Design review of a nanobody against ribonuclease VapC

The target is ribonuclease VapC from Pseudomonadota: MTIFFDTNVLVYAQGPGIKGDKARQALTDGGVISVQVVNEFANVLRRKFRLEWNIVAAAVADVRELFDSIRPVDIETHEAAIALAEAHGFSFYDSLIVASALQAGCETLLTEDLQAGRRIDSLVVVNPFAADR

The starting nanobody, numbered sequentially along its chain, is: EVQLQASGGGFVQPGGSLRLSCAASGSTDNILHMGWFRQAPGKEREFVSAIRLRRDGISYYADSVKGRFTISRDNSKNTVYLQMNSLRAEDTATYYCAPGFLFSGDDDEDYWGQGTQVTVSS

Backbone model:
């Protein structure tokens, strides 16, 4: 069972509270992310949370160590994302995440966003924060 | 769920020192960093320092406290410390500890607790 992680799960894992605990628990078995996810993670920490670059770099390094491989985003992923955006009405960046998850052969995409339970081909969207809130 | 309690604050003159403690109850097994944050009256909560709980225990500091504050961990007591030296009036704030690098206003204000007050005044 291969899990792809969206950016918001990684962001919650760097913070306190129940969502932080759930995010950290979801990450214990590893899975897949893409460079797009890592880029968005750094941007959120820098722009939303105003962390200094040395702190952002530390958080990025720790995230990178959780995953054996981090998928590149190439032109084939970009083209697949355009098709997904047209077919499903996702934002383009959400479409990139979905495209990467499908190309990696993942069965589950963990995210707070997108509608939980939604199925895109073989991929099921699961919100790890929805239950027991 | 981990619960964290900050203590050790007090009143001190400029140039003085204090040592804060953050005691954890519950499991910290999946927590990568423990952080210190502070909030002065009328200001937003800000990051002060963090220490990595795994591997070499690398420490991180906001620019405003670098060189004056030292974060450390005592694994035997499940406790993180913040040694604050050369204190200045602008260090006056309520200090909080929490996992990670982020303060959160979204979830759980109870998570922050009362914090510990540090007052630096002549």
């Amino acid at each position: 069972m291969t899990i792809f992680f969206d950016t918001n799960v990684l962001v919650y894992a760097q913070g306190p509270g129940i969502k932080g605990d759930k995010a950290r628990q979801a990450l214990t078995d590893g899975g897949v992310i893409s460079v797009q996810v890592v880029n968005e993670f750094a941007n959120v920490l820098r722009r939303k949370f105003r962390l200094e670059w040395n702190i952002v770099a530390a958080a990025v390094a720790d995230v990178r160590e959780l995953f054996d491989s981090i998928r590149p985003v190439d032109i084939e992923t970009h083209e697949a994302a355009i098709a997904l955006a047209e077919a499903h009405g996702f934002s383009f960046y959400d479409s990139l995440i979905v495209a990467s998850a499908l190309q990696a052969g993942c069965e589950t995409l963990l995210t707070e966003d997108l509608q939980a339970g939604r199925r895109i081909d073989s991929l099921v969207v699961v919100n790890p924060f929805a239950a027991d809130r | 769920e981990v619960q964290l309690q900050a203590s050790g604050g007090g009143f001190v003159q400029p140039g003085g020192s204090l040592r804060l403690s953050c005691a954890a109850s519950g499991s910290t097994d999946n927590i990568l960093h423990m952080g210190w944050f502070r909030q002065a009256p009328g200001k937003e909560r800000e990051f002060v320092s963090a220490i990595r709980l795994r591997r070499d225990g690398i420490s991180y500091y906001a620019d405003s406290v670098k060189g004056r504050f030292t974060i450390s961990r005592d694994n035997s007591k499940n406790t993180v410390y913040l040694q604050m030296n050369s204190l200045r009036a602008e260090d006056t704030a309520t200090y909080y500890c929490a996992p990670g690098f982020l303060f959160s206003g979204d979830d759980d204000e109870d998570y922050w607790g009362q914090g510990t007050q540090v007052t630096v005044s002549s």

Every structure and outcome described here is a model's prediction, and none has been measured.

Round 1 sets the p.Tyr111Met variant against the starting design, and its predicted binding is far superior. In CDR3, Tyr111 lies against the target's loop residues Pro16 and Gly17, whereas methionine meets Ile18, a hydrophobic partner that plausibly suits its flexible side chain. The pose shifts as well. Binder Asn30 gains a hydrogen bond to the backbone of target Arg24, while binder His33 loses one to target Asp62, so the benefit may not be purely local. This variant becomes the parent sequence, on which further changes are made.

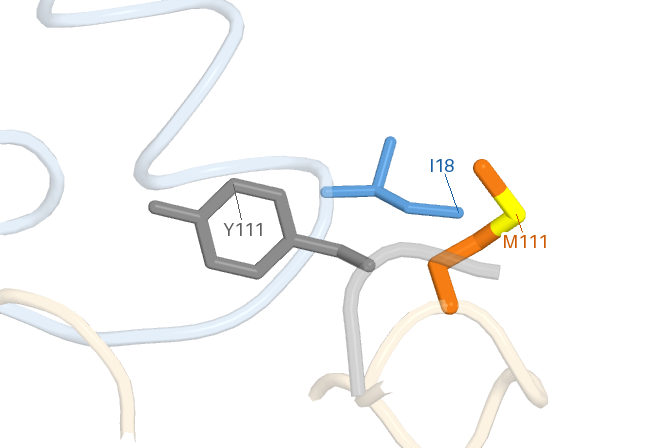
The p.Tyr111Met change with the old binder laid onto the new pose, showing the old side chain in gray, the new one in orange and target Ile18 in blue. Throughout, dashed lines are the polar contacts of just the one model drawn; the discussion ignores those that don't recur across predictions.

Round 2 looks at p.Arg55Leu, and the predicted call is greatly reduced binding. Arg55 in CDR2 forms a salt bridge with target Glu65, which leucine only grazes. The binder repositions, and its Asn30 loses the hydrogen bond to target Arg24. Removing a positive charge beside an acidic helix is the likely cause, and Arg55 stays.

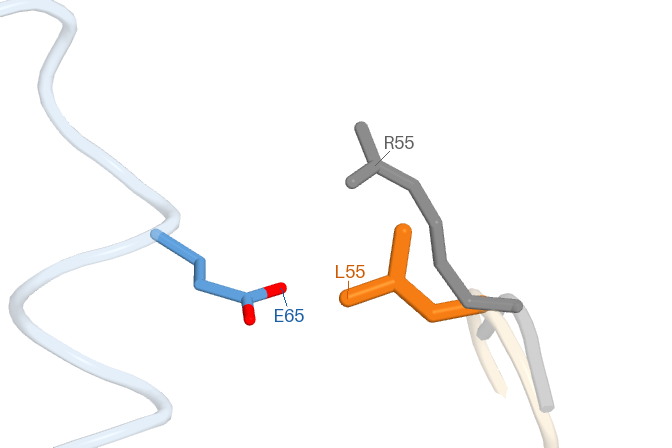
The p.Arg55Leu change beside target Glu65, with the old binder laid onto the new pose.

Round 3 evaluates p.Pro99Thr, and this binder is expected to bind much more weakly than the parent sequence. Pro99, at the base of CDR3, rests against target Arg24. The threonine variant cannot be placed reliably on the target, leaving no new contacts to interpret. Proline's rigid ring may help set the path of the loop, and it is retained.

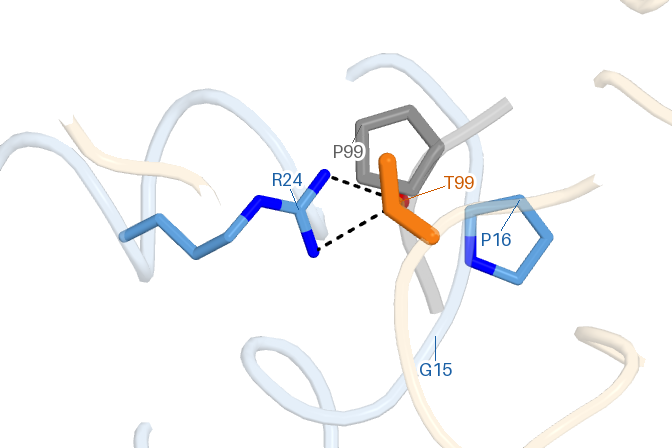
The p.Pro99Thr change with target Gly15, Pro16 and Arg24.

In round 4, p.Arg54Ser/p.Glu109Asp likely loses heavily to the parent sequence on predicted binding. Two salt bridges disappear, one from CDR2 Arg54 to target Glu65 and one from CDR3 Glu109 to target Arg133. In the shifted pose, serine has no lasting partner and the shorter aspartate sits against target Gly17. Either loss could matter, and neither change is kept.

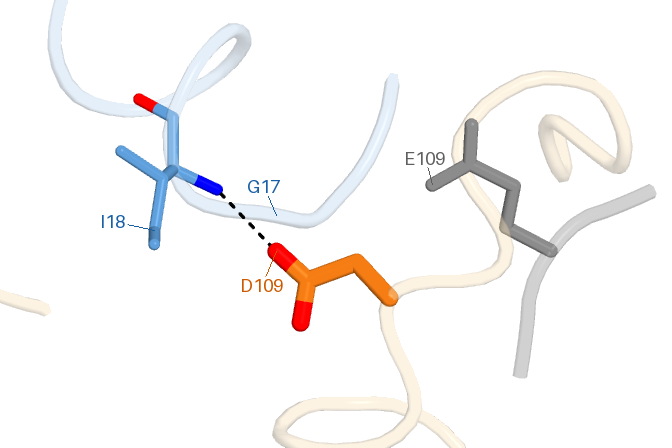
The p.Glu109Asp change near target Gly17 and Ile18, with the old binder laid onto the new pose.

In round 5, the modelled interaction between the target and the p.Gly100Tyr variant suffers severely. Gly100 in CDR3 only brushes target Gln14 and Gly15, and with tyrosine no dependable binding arrangement emerges. The loop may need glycine's small size or backbone freedom here, so the parent sequence stands.

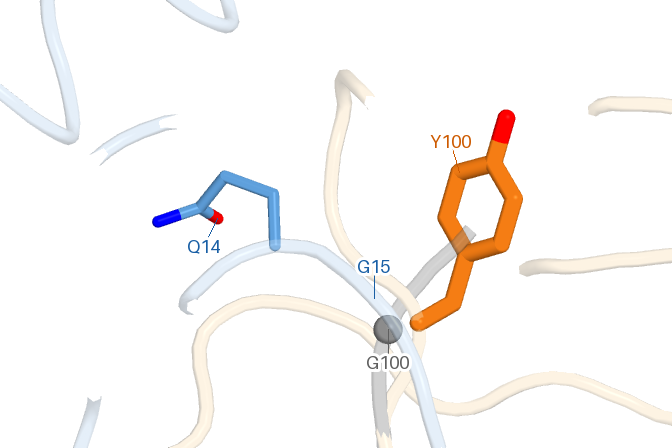
The p.Gly100Tyr change near target Gln14 and Gly15, with the variant laid onto the earlier design's pose.

In round 6, the p.Ser104Thr variant's affinity is estimated to be far lower than that of the parent sequence. Ser104 in CDR3 scarcely reaches target Lys48. Threonine settles against target Tyr12, to which binder Asp106 also gains a hydrogen bond. These added contacts do not explain the decline, and the change is dropped.

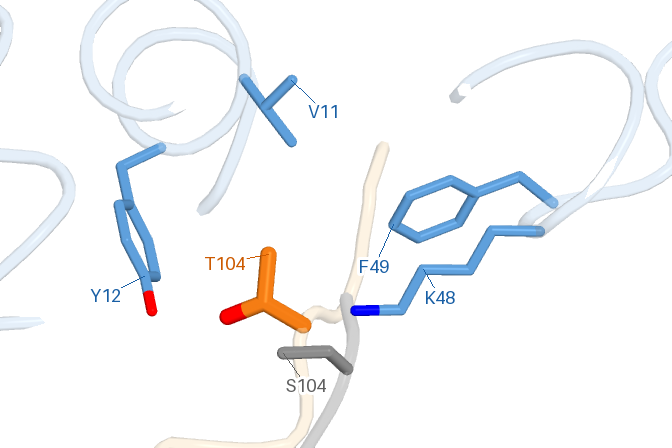
The p.Ser104Thr change among target Val11, Tyr12, Lys48 and Phe49.

Round 7 sets p.Ser104Ile/p.Glu109Asp against the parent sequence, and its computed binding is far inferior. Isoleucine makes hydrophobic contact with target Val11, Tyr12 and Phe49, but shortening binder Glu109 again removes the salt bridge to target Arg133. That loss may be responsible, or position 104 may tolerate the beta-branched shape of threonine and isoleucine poorly. Both changes are discarded.

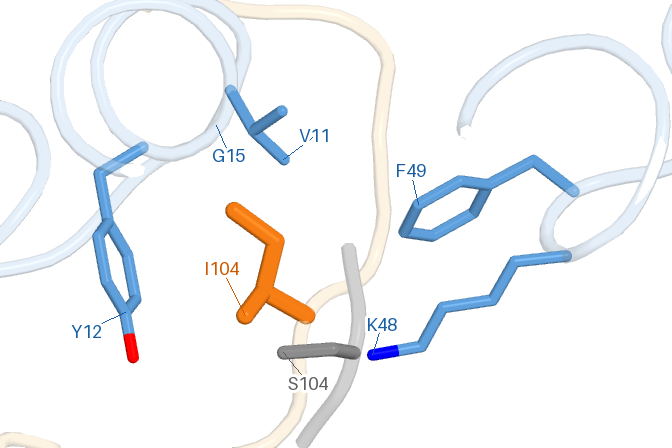
The p.Ser104Ile change among target Val11, Tyr12, Lys48 and Phe49.

Round 8 looks at p.Arg52Asn/p.Phe101Ser, and the prediction is sharply reduced binding. In the parent sequence, CDR2 Arg52 leans on target Ala58 and forms a salt bridge with Asp62. CDR3 Phe101 touches target Leu51 and shares a backbone hydrogen bond with Gln14. The variant gives up both a charge and an aromatic ring and yields no trustworthy pose. Their effects cannot be separated, and neither change carries forward.

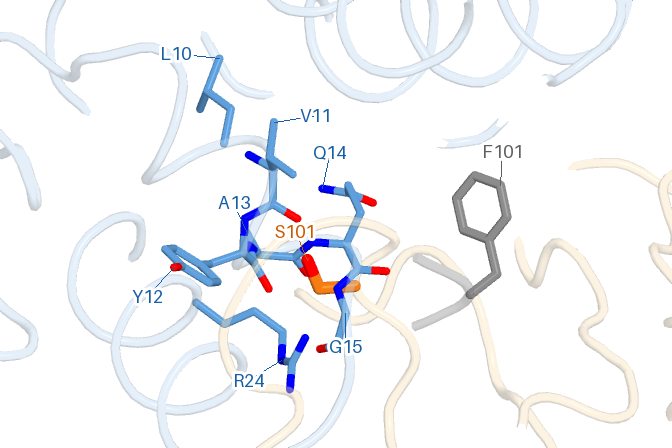
The p.Phe101Ser change near target Val11, Gln14, Gly15 and Arg24, with the variant laid onto the earlier design's pose.

Round 9 evaluates p.Arg52Lys/p.Asp106Leu, which is predicted to bind more weakly than the parent sequence. Lysine keeps the charge but pairs with target Glu65 instead of Asp62, and binder Arg54 loses its own bridge to Glu65 as the pose moves. In CDR3, Asp106 has no stable partner, whereas leucine reaches target Asn8, Val11, Tyr12 and Lys48. The new packing may fail to offset the rearranged salt bridges. The pair is set aside.

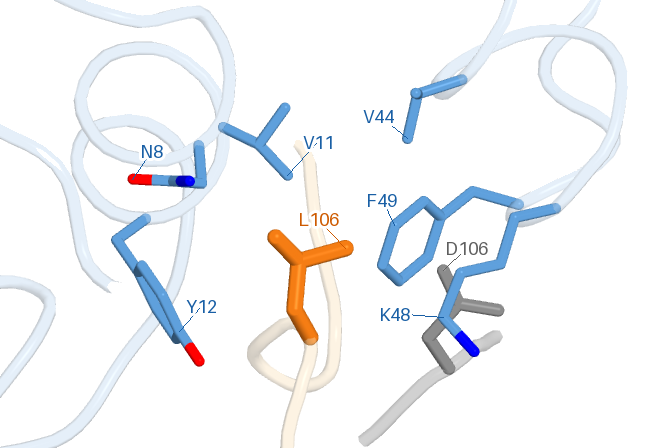
The p.Asp106Leu change near target Asn8, Val11, Tyr12 and Lys48, with the old binder laid onto the new pose.

In round 10, p.His33Trp likely wins over the parent sequence on predicted binding. His33 in CDR1 makes only glancing contact with target Gln14 and Asp62. The larger tryptophan reaches Ile55 and Ala59 on a target helix, and binder framework residue Tyr60 gains contact with target Leu51. Better coverage of this nonpolar surface probably accounts for the gain, and Trp33 joins Met111 in the parent sequence.

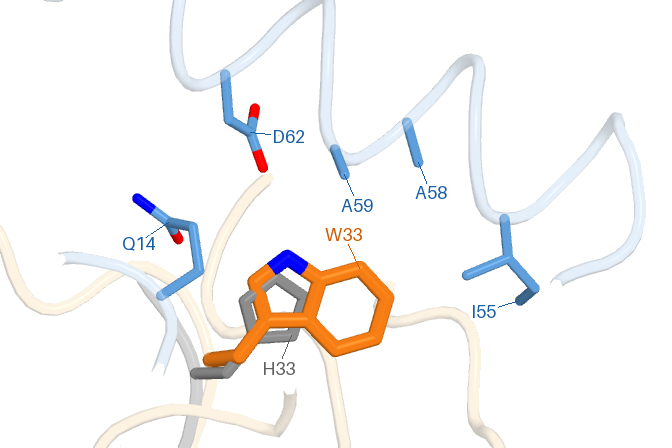
The p.His33Trp change with target Gln14, Ile55, Ala58, Ala59 and Asp62.

In round 11, the modelled interaction with the target is essentially unaffected by p.Leu102Ile. Both CDR3 residues nestle against target Val11, Gln14, Leu45 and Phe49 and make the same backbone hydrogen bond with Gln14, as suits two similar hydrophobic side chains. Nearby, binder Phe101 gains some packing while Leu32 and Trp33 lose some. The parent sequence keeps leucine.

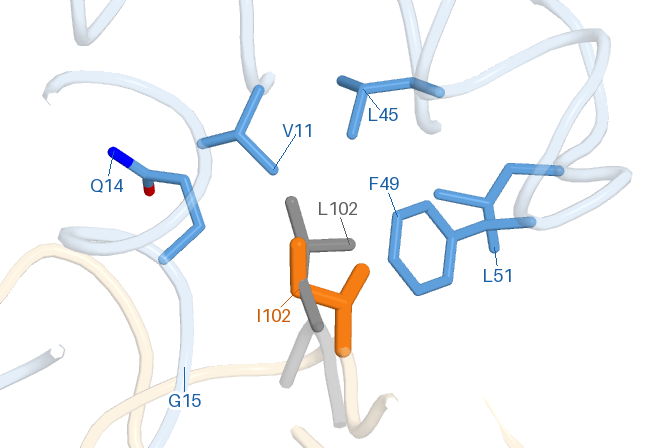
The p.Leu102Ile change among target Val11, Gln14, Leu45 and Phe49.

In round 12, the p.Ile31Val variant's affinity is estimated to be close to that of the parent sequence. Either side chain at this CDR1 position only skims target Arg24, so trimming it probably removes little from the interface. Elsewhere, binder Ile58 meets target Asn54, and binder Glu1 approaches the like charge of target Asp21. Ile31 stays.

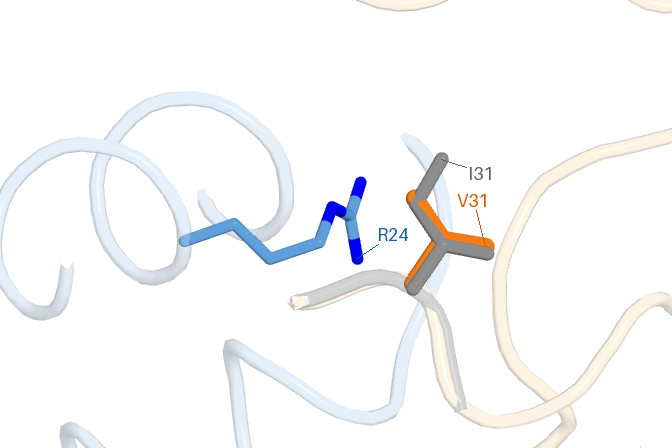
The p.Ile31Val change beside target Arg24.

Round 13 compares p.Arg54His/p.Leu102Lys with the parent sequence, and its predicted binding is far inferior. Histidine fails to maintain the salt bridge to target Glu65. Lysine keeps contact with target Phe49 but loses Val11, Leu45 and Gln14, including the backbone hydrogen bond. A charge probably suits this hydrophobic patch poorly, although the lost bridge may contribute too. Neither change is adopted.

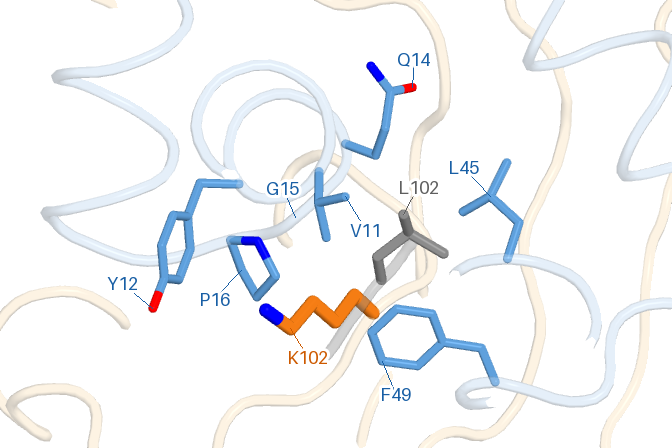
The p.Leu102Lys change among target Val11, Gln14, Leu45 and Phe49.

Round 14 looks at p.Gly100Tyr with Trp33 now present, and the predicted call is greatly reduced binding. This time tyrosine can be placed, lying against target Gln14, Gly15 and Pro16, where glycine makes little contact. However, binder Asn30 loses its hold on target Arg24, and binder Leu32 parts from target Val63. Accommodating the ring seems to come at the expense of CDR1, and glycine remains.

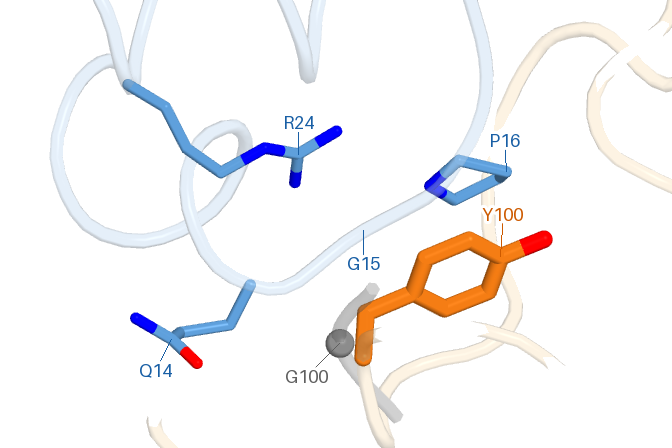
The p.Gly100Tyr change with target Gln14, Gly15, Pro16 and Arg24.

Round 15 evaluates p.Leu102Trp, and this binder is expected to bind about as strongly as the parent sequence. Tryptophan retains contact with target Val11, Gln14 and Phe49, exchanges Leu45 for Tyr12 and Gly15, and hydrogen-bonds to the backbone of Val11 and Gln14. Binder Phe37 loses contact with target Pro16. The patch appears to accept extra bulk without rewarding it, so leucine is kept.

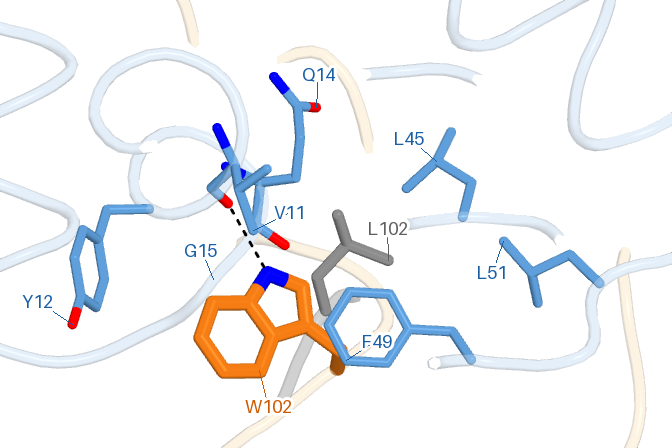
The p.Leu102Trp change among target Val11, Tyr12, Gln14, Leu45 and Phe49.

In round 16, p.Ser104Glu/p.Met111Trp likely beats the parent sequence on predicted binding. Binder Ser104 has no persistent contact, whereas glutamate lies along target Lys48 and Phe49 and forms a salt bridge with the lysine. Tryptophan keeps methionine's contact with target Ile18, spreads over Pro16, Gly17 and Asp21, and hydrogen-bonds to Asp21 and the Gly17 backbone. Binder Asp108 also comes to rest on target Ile18. Both changes look complementary to the target, though neither can be credited alone, and both are kept.

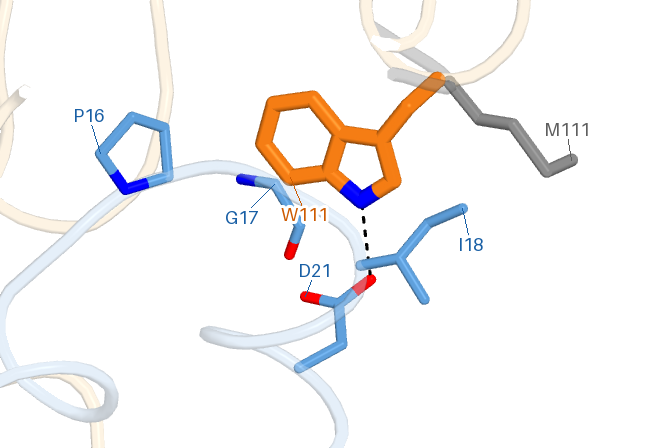
The p.Met111Trp change with target Pro16, Gly17, Ile18 and Asp21.

The best design overall carries p.His33Trp/p.Ser104Glu/p.Tyr111Trp relative to the start. Its interface is modelled with confidence, and it is predicted to bind far better than the starting nanobody.

Its sequence is: EVQLQASGGGFVQPGGSLRLSCAASGSTDNILWMGWFRQAPGKEREFVSAIRLRRDGISYYADSVKGRFTISRDNSKNTVYLQMNSLRAEDTATYYCAPGFLFEGDDDEDWWGQGTQVTVSS

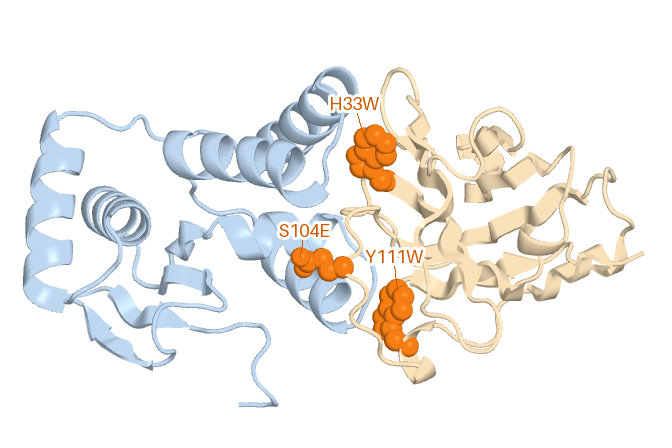
The whole final complex, with the target in pale blue, the binder in pale orange and the side chains that differ from the start as orange spheres.

The predictions favor a binder that meets the target's acidic helix with arginines, pairing binder Arg52 with target Asp62 and binder Arg54 and Arg55 with target Glu65. Every variant that replaces one fares worse, although only Arg55 is tested alone. They also favor hydrophobic cover, with tryptophan at binder position 33 over target Ile55, and binder Phe101 against target Leu51 and Ile55. Leucine, isoleucine and tryptophan serve about equally at binder position 102, facing target Val11 and Phe49. In the best design, the backbone at positions 101 and 102 hydrogen-bonds to that of target Gln14.

At binder position 111, the favored side chains reach target Ile18. The best combination puts tryptophan there and glutamate at 104, opposite target Lys48. The predictions argue for keeping binder Pro99 and Gly100 and avoiding threonine at 104. On the weaker evidence of paired changes, they also disfavor isoleucine at 104, serine at 101, lysine at 102 and aspartate at 109. Added packing alone is a poor guide on this target, and it is most promising when the CDR2 salt bridges and the CDR1 hold on target Arg24 survive.